# Fitting a minibinder to a mixed surface of strands and loops

How does a small protein grip a surface where oily side chains lie among charged ones? Covering a valine is usually favorable, but covering a charge strips away water that something must replace. That was the problem posed by our target, a bacterial protein often found in actinomycetes, clustered with signal peptidase and/or RNaseHII.

The target sequence: MSAEELEKFESEVELALYQEYRAVLPMFKYVVETDRRFYLANEVSILPVVSGSAMHIEVKLKDAWVWDMYRPVRFVESVSVISFKDVNVEELPKKEAIH

The starting minibinder, 73 residues long: RRVTVYIAGVPATPRFLRALRRYLRRNGLDPDDYVFYLIEGDGSELYFQDVDPDSPLARAIRAAFEEEYRARQ

Computed backbone of the complex, before any changes:
Amino acid sequence: MSAEELEKFESEVELALYQEYRAVLPMFKYVVETDRRFYLANEVSILPVVSGSAMHIEVKLKDAWVWDMYRPVRFVESVSVISFKDVNVEELPKKEAIH
Amino acid sequence: RRVTVYIAGVPATPRFLRALRRYLRRNGLDPDDYVFYLIEGDGSELYFQDVDPDSPLARAIRAAFEEEYRARQ
Repeated sequence: MSAEELEKFESEVELALYQEYRAVLPMFKYVVETDRRFYLANEVSILPVVSGSAMHIEVKLKDAWVWDMYRPVRFVESVSVISFKDVNVEELPKKEAIH
Repeated sequence: RRVTVYIAGVPATPRFLRALRRYLRRNGLDPDDYVFYLIEGDGSELYFQDVDPDSPLARAIRAAFEEEYRARQ
């Protein structure tokens, strides 16, 4: 596989991932962003943990979708995230009924 | 029957794999009952899916990741 063929393949996968993201976004209440990844979920629990001189954040997600182009299935019932960096959680606004 | 476990964000290195097997045994689990599908990352964040977070398996994964993180500091 040439470098050009590999780049084209990766671009097509990224586009498909973005299109999937757009399609599933209305199904979820929360966005969770970490330094490395992006998750959608309907349930989020965050626990900062201090151990010795280090702090990490544990996040439990339920009814989730994971932004990961190398996965065949991105919908997962549960995800556990452990991060030694910042984690941001935002509640998505509910859409008002519009014609 | 072997259980497949998906873990992302850690180096798939001999040191991490040895720690993971050790913590599995410490939690009463046989490492040979599992197939770990690992995606590498920079070691600052890990996720795993479809594992009860309060299970012995989850405890083993967390402990192995914490040990690996400390080893890299």

Every structure and effect I describe came from comparing computed models, and none was measured. A script made each candidate from the best design so far, which I call the reference, and only improvements were carried forward.

## The binder's third strand and its neighbors

We began with A8Q+S44D+E45D, in the binder's first strand, a loop and the third strand. The predicted outcome was a loss of affinity. Neither this candidate nor the start could be placed reliably on the target, so contacts offered no explanation.

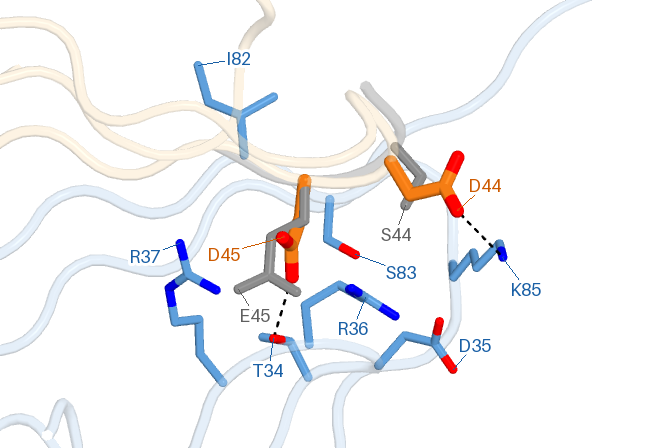
E45D and S44D, with old side chains gray, new ones orange, and target residues including D35, R36 and K85 blue. Throughout, dashed lines are the polar contacts of just the one model drawn; only those that persist from model to model count as bonds in the text.

The L46R+Q49M+F65A variant, altered in the third strand and second helix, was predicted to bind worse than the reference. It gave up two large hydrophobic side chains, but with its placement uncertain, the cause stayed open.

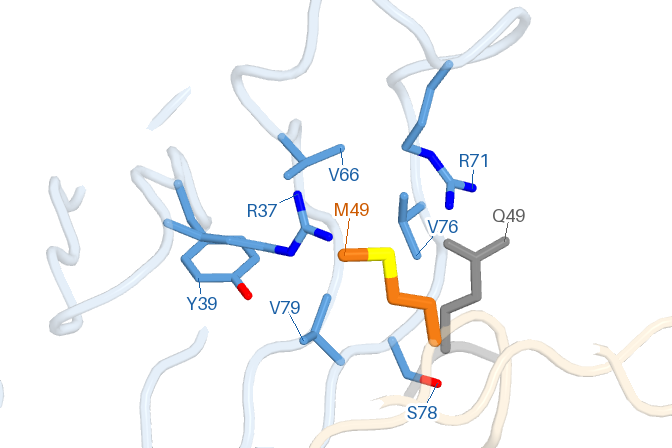
Q49M, with target residues including R71, V76 and V79.

L46I, in the third strand, left the modelled binder about as sticky as before. Moving the side chain's branch point closer to the backbone did not settle how the proteins met.

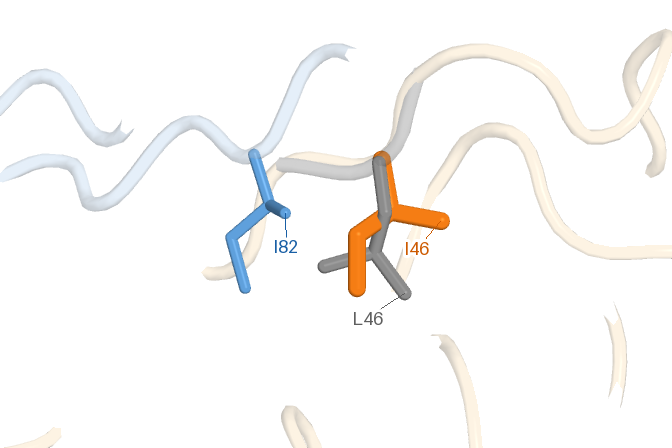
L46I, with target I82.

Next door came Y47E, and the prediction was a large gain of affinity. The binder now took a well-defined position. Its glutamate formed a salt bridge with target R37 and a hydrogen bond to target Y39, resting against them and the target's V79 and V81. Glutamate plausibly suited this spot because its carbon stem could lie on the valines while its charged tip found polar partners. This became the reference.

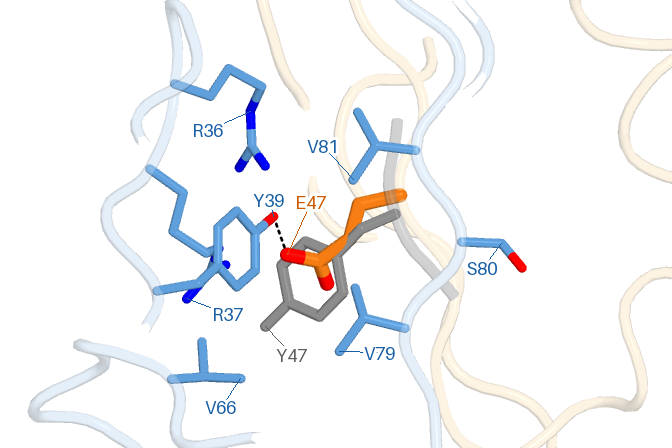
Y47E, with target residues including R37, Y39, V79 and V81.

## Along the strand and into the following loop

The loop variant P53R was a far worse binder in the prediction. Proline had leaned on target K60; arginine kept that contact and added a hydrogen bond to target S45. However, salt bridges from binder D54 to target K60 and binder D42 to target K85 disappeared. A positive charge beside lysine, or a looser loop, may have been responsible.

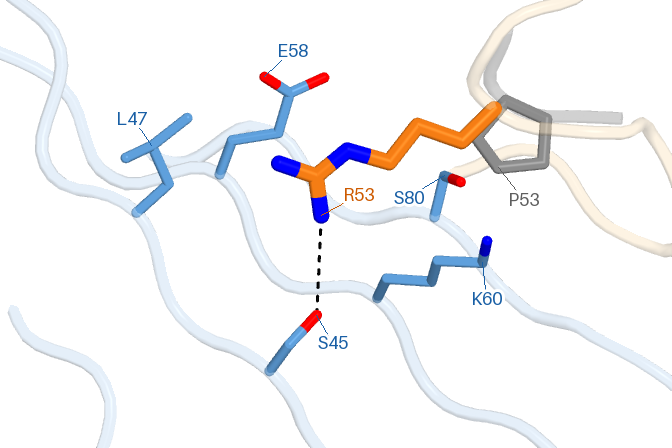
P53R, with target residues including S45 and K60.

L46F+E47Y+V51A, spanning strand and loop, made the modelled binder much less sticky, and its placement became uncertain again. Binder L46 had paired backbones with target I82, while V51 only grazed the target. I suspected the loss of E47's polar contacts, though this candidate did not isolate it.

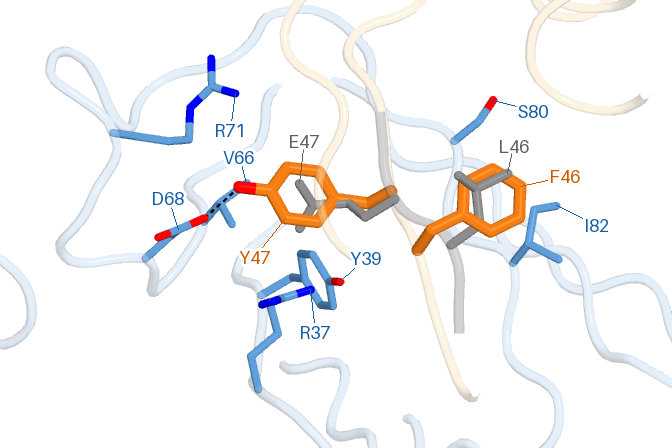
E47Y and L46F, with target residues including R37, Y39 and I82.

For E45S+P53Q, again in strand and loop, the computed result was a large loss of affinity. Binder E45 had hydrogen-bonded to the target's T34 and D35 backbone and touched its R36, V81 and S83. The shorter serine reached only target D35 and S83. Glutamine still met target K60, but binder E47 lost its bridge to target R37, suggesting that the strand had shifted.

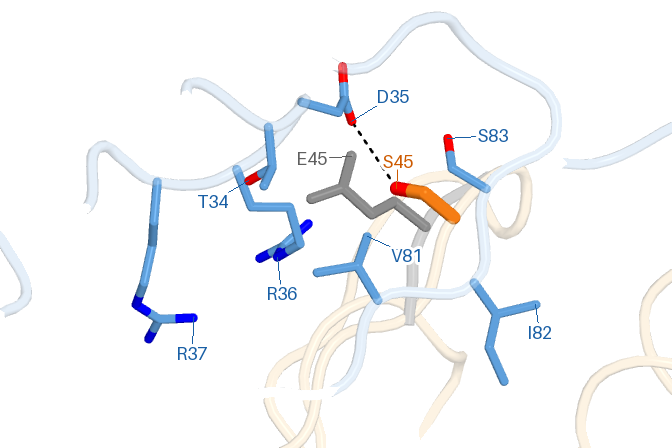
E45S, with target residues including T34, D35 and S83.

The L46P+E47Y+E66D variant, changed in the third strand and second helix, was predicted to bind far worse. No dependable arrangement remained. Proline lacks the amide hydrogen used in strand pairing, and tyrosine could not supply the salt bridge to target R37, so either might have hurt. Binder E66 had only brushed target H56.

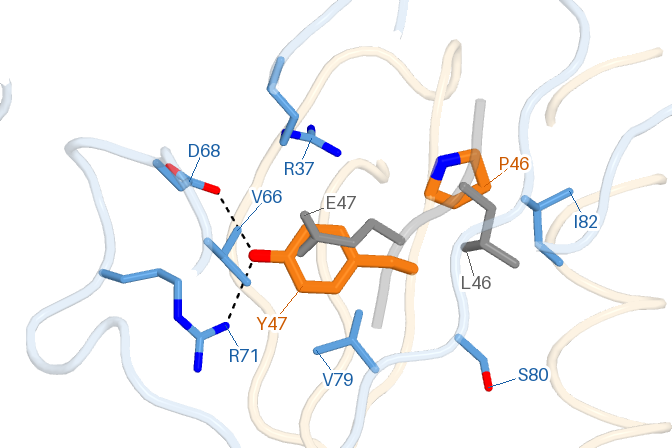
E47Y and L46P, with target residues including R37, V79 and I82.

## Around the paired strands

L17Q, in the first helix, made the binder stickier in the model and was kept. Neither residue touched the target consistently, so contacts did not explain the gain.

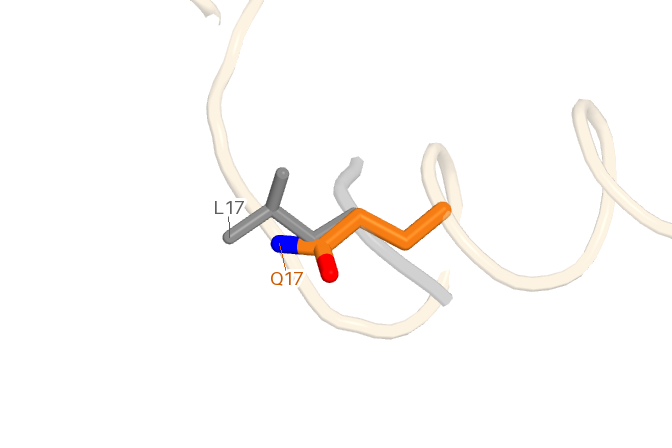
L17Q, with no target residue close enough to draw.

V10P+Y23H+L46I changed a loop, the first helix and the third strand, with a predicted gain of affinity. Binder positions 10 and 23 made no lasting target contact. Isoleucine kept the backbone hydrogen bond to target I82 and added packing against it that leucine lacked in this reference. Branched residues like isoleucine favor strands, but I could not apportion credit. All three changes went forward.

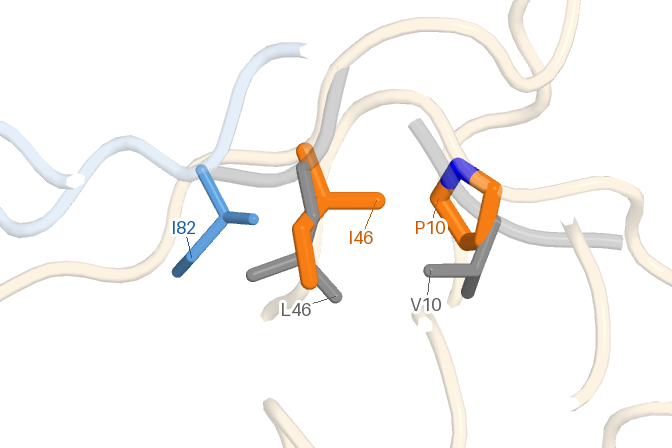
L46I and V10P, with target I82.

The strand variant Q49L was expected to bind about as well as the reference, and was not kept. Glutamine had hydrogen-bonded to target R71 and lain against target V76 and V79. Leucine touched the target's R71 and V79 without that bond, while binder V51 gained a backbone hydrogen bond to target S78, perhaps in compensation.

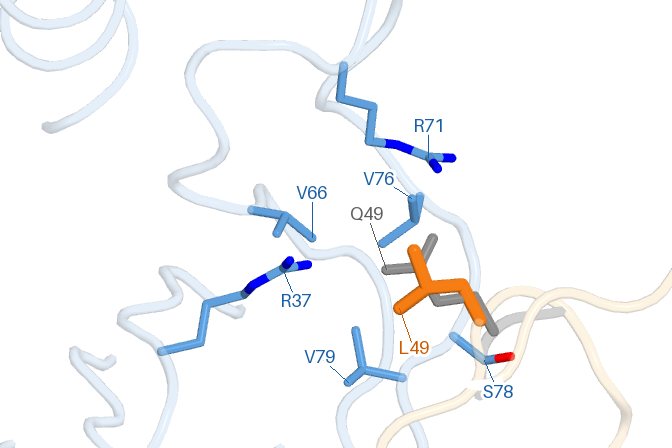
Q49L, with target residues including R71, V76 and V79.

D42H+Q49F, in a loop and the third strand, rendered the modelled binder less sticky. Histidine removed a negative charge near target D35 but found no stable partner. Phenylalanine covered the target's V66, V76 and V79 and gave up the bond to its R71. Meanwhile, binder E47 lost its packing against target Y39, V79 and V81, so the bulky ring may have displaced a useful neighbor.

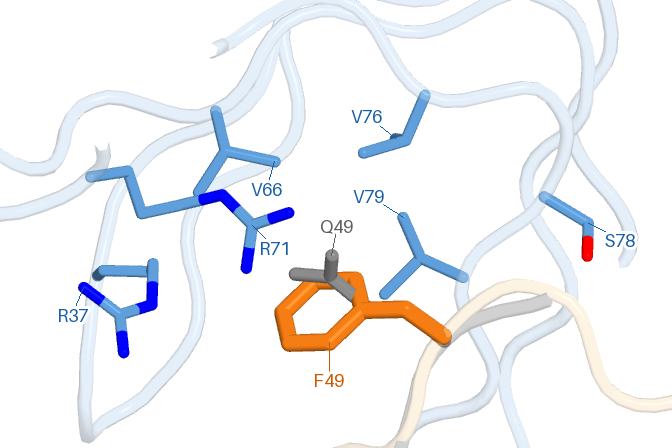
Q49F, with target residues including V66, V76 and V79.

## The second helix, the strand and its flanking loops

For F65Y, in the second helix, the predicted outcome was a large loss of affinity. Either ring lay against target I82 and F84, though binder E45 lost a hydrogen bond to the backbone of target R36. The contacts hardly explained so large an effect; burying a hydroxyl in an oily patch may have been costly.

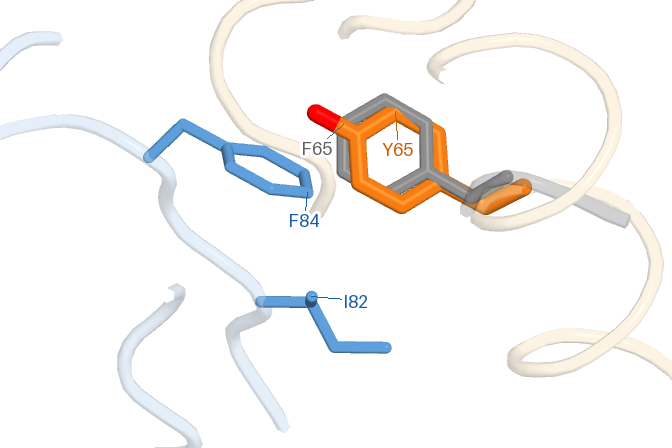
F65Y, with target I82 and F84.

The S44D+E66I variant, changed in a loop and the second helix, was a better binder by prediction and became the reference. Aspartate kept the backbone pairing with target F84 and added a salt bridge to target K85. Isoleucine still touched target H56, giving up a hydrogen bond there but removing a negative charge near target E58. Either change could have improved the charge match.

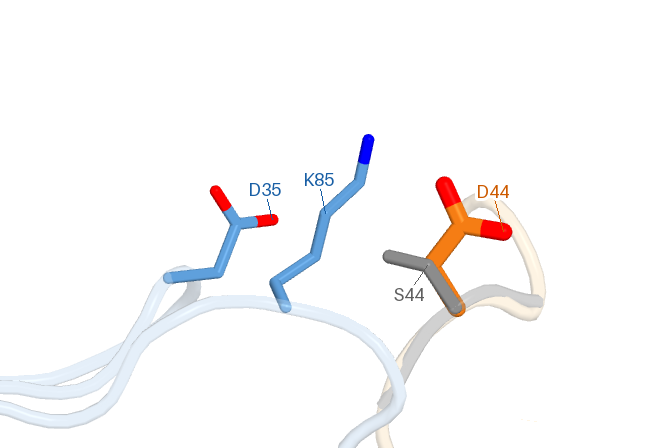
S44D, with target D35 and K85.

D44S+I46P+I66D, across loop, strand and helix, left the binder far less sticky in the model. Serine lost the links to target F84 and K85, and aspartate lost hold of target H56. Proline retained both backbone bonding and packing with target I82, so I could not simply blame broken pairing at that position.

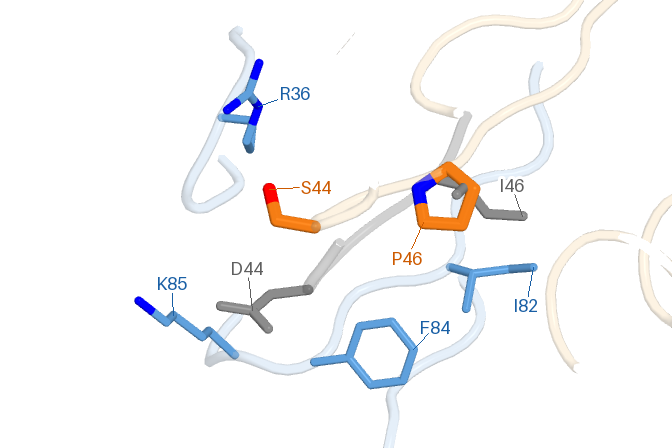
D44S and I46P, with target residues including I82, F84 and K85.

With D44K alone, reversing the charge at that loop position, predicted affinity was essentially unchanged, and aspartate stayed. Lysine kept the backbone bond to target F84 but lost the bridge to target K85, which binder D42 took over. Apparently the loop could supply that acid from either position.

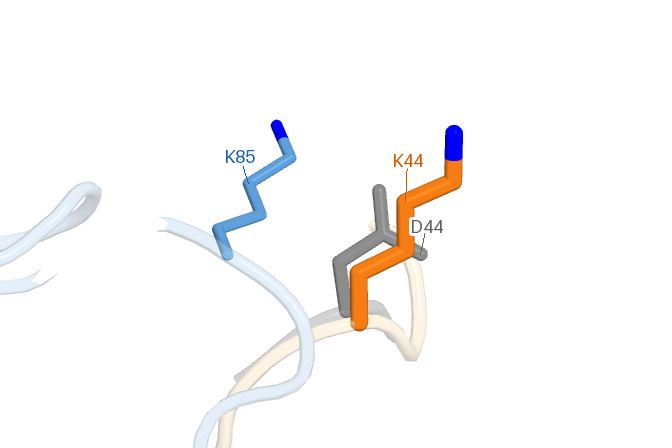
D44K, with target K85.

The R26A+Q49P+D50G variant, altered in the first helix, third strand and following loop, was computed to bind worse. Proline lost the hydrogen bond to target R71 and only skimmed the nearby valines. Glycine kept backbone pairing with target S78 but lacked aspartate's side-chain bonds to the backbone of target E77 and S78. Either loss might have mattered; binder position 26 had no persistent contact.

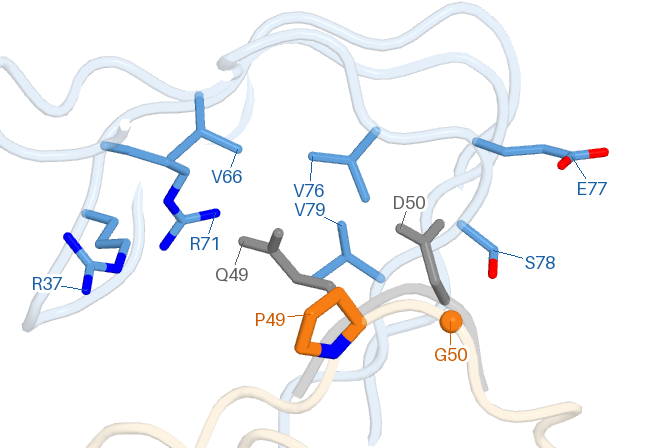
Q49P and D50G, with target residues including R71, E77 and S78.

I66N+Y69E, both in the second helix, made the modelled binder much less sticky. Asparagine scarcely reached target H56, where isoleucine had rested, while glutamate still touched target F84. Binder R62 also lost its packing and salt bridge with target E58. This helix face probably needed more hydrophobic surface than the pair provided.

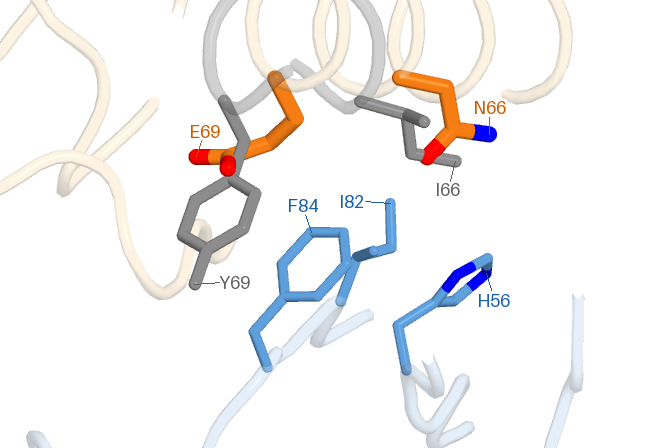
I66N and Y69E, with target H56, I82 and F84.

For E47L+F48T, in the third strand, the prediction was a large loss of affinity. Leucine still touched target R37, Y39 and V79 but could form neither the salt bridge nor the hydrogen bond. Threonine kept backbone pairing with target S80 but lost the ring's packing there. Both changes may have contributed.

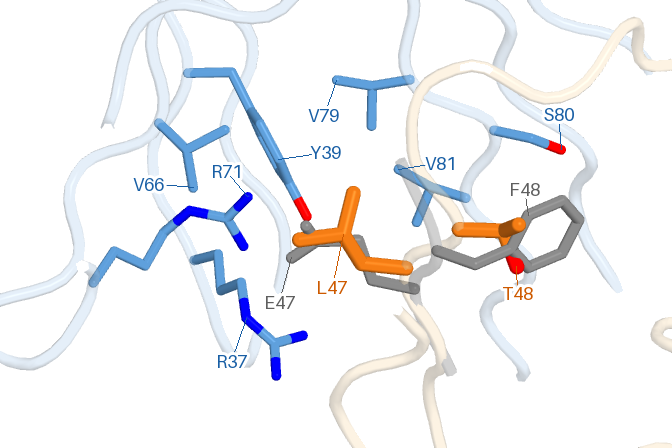
E47L and F48T, with target residues including R37, Y39 and S80.

## The interface as a whole

The best design carried V10P+L17Q+Y23H+S44D+L46I+Y47E+E66I. It was predicted to bind far better than the start, with a confidently modelled interface.

Its sequence: RRVTVYIAGPPATPRFQRALRRHLRRNGLDPDDYVFYLIEGDGDEIEFQDVDPDSPLARAIRAAFIEEYRARQ

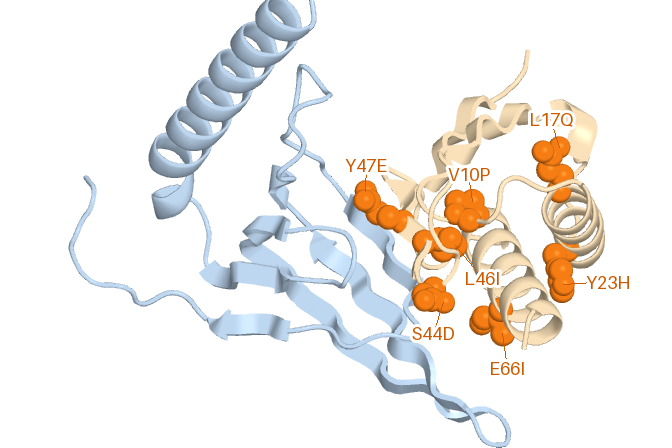
The final complex, with the target pale blue, the binder pale orange, and side chains that differ from the start as orange spheres.

So what did this target want? The predictions favored a binder strand and flanking loops whose positions 44, 46, 48 and 50 paired backbones with target F84, I82, S80 and S78. The clearest side-chain preference was glutamate at binder 47, facing target R37 and Y39. Less directly, they favored glutamate at 45, isoleucine at 46, phenylalanine at 48, aspartate at 50, and an acid within reach of target K85. Binder position 49 accepted glutamine or leucine, while proline at 53 and aspartate at 54 suited target K60.

On the binder's second helix, the predictions favored hydrophobic F65, I66 and Y69 over the target's I82, F84 and H56, with binder R62 bridging to target E58. They disfavored tyrosine at binder 47 or 65 and arginine at 53. On the weaker evidence of combined changes, they also argued against prolines in the pairing strand and small polar or acidic replacements on that hydrophobic helix face.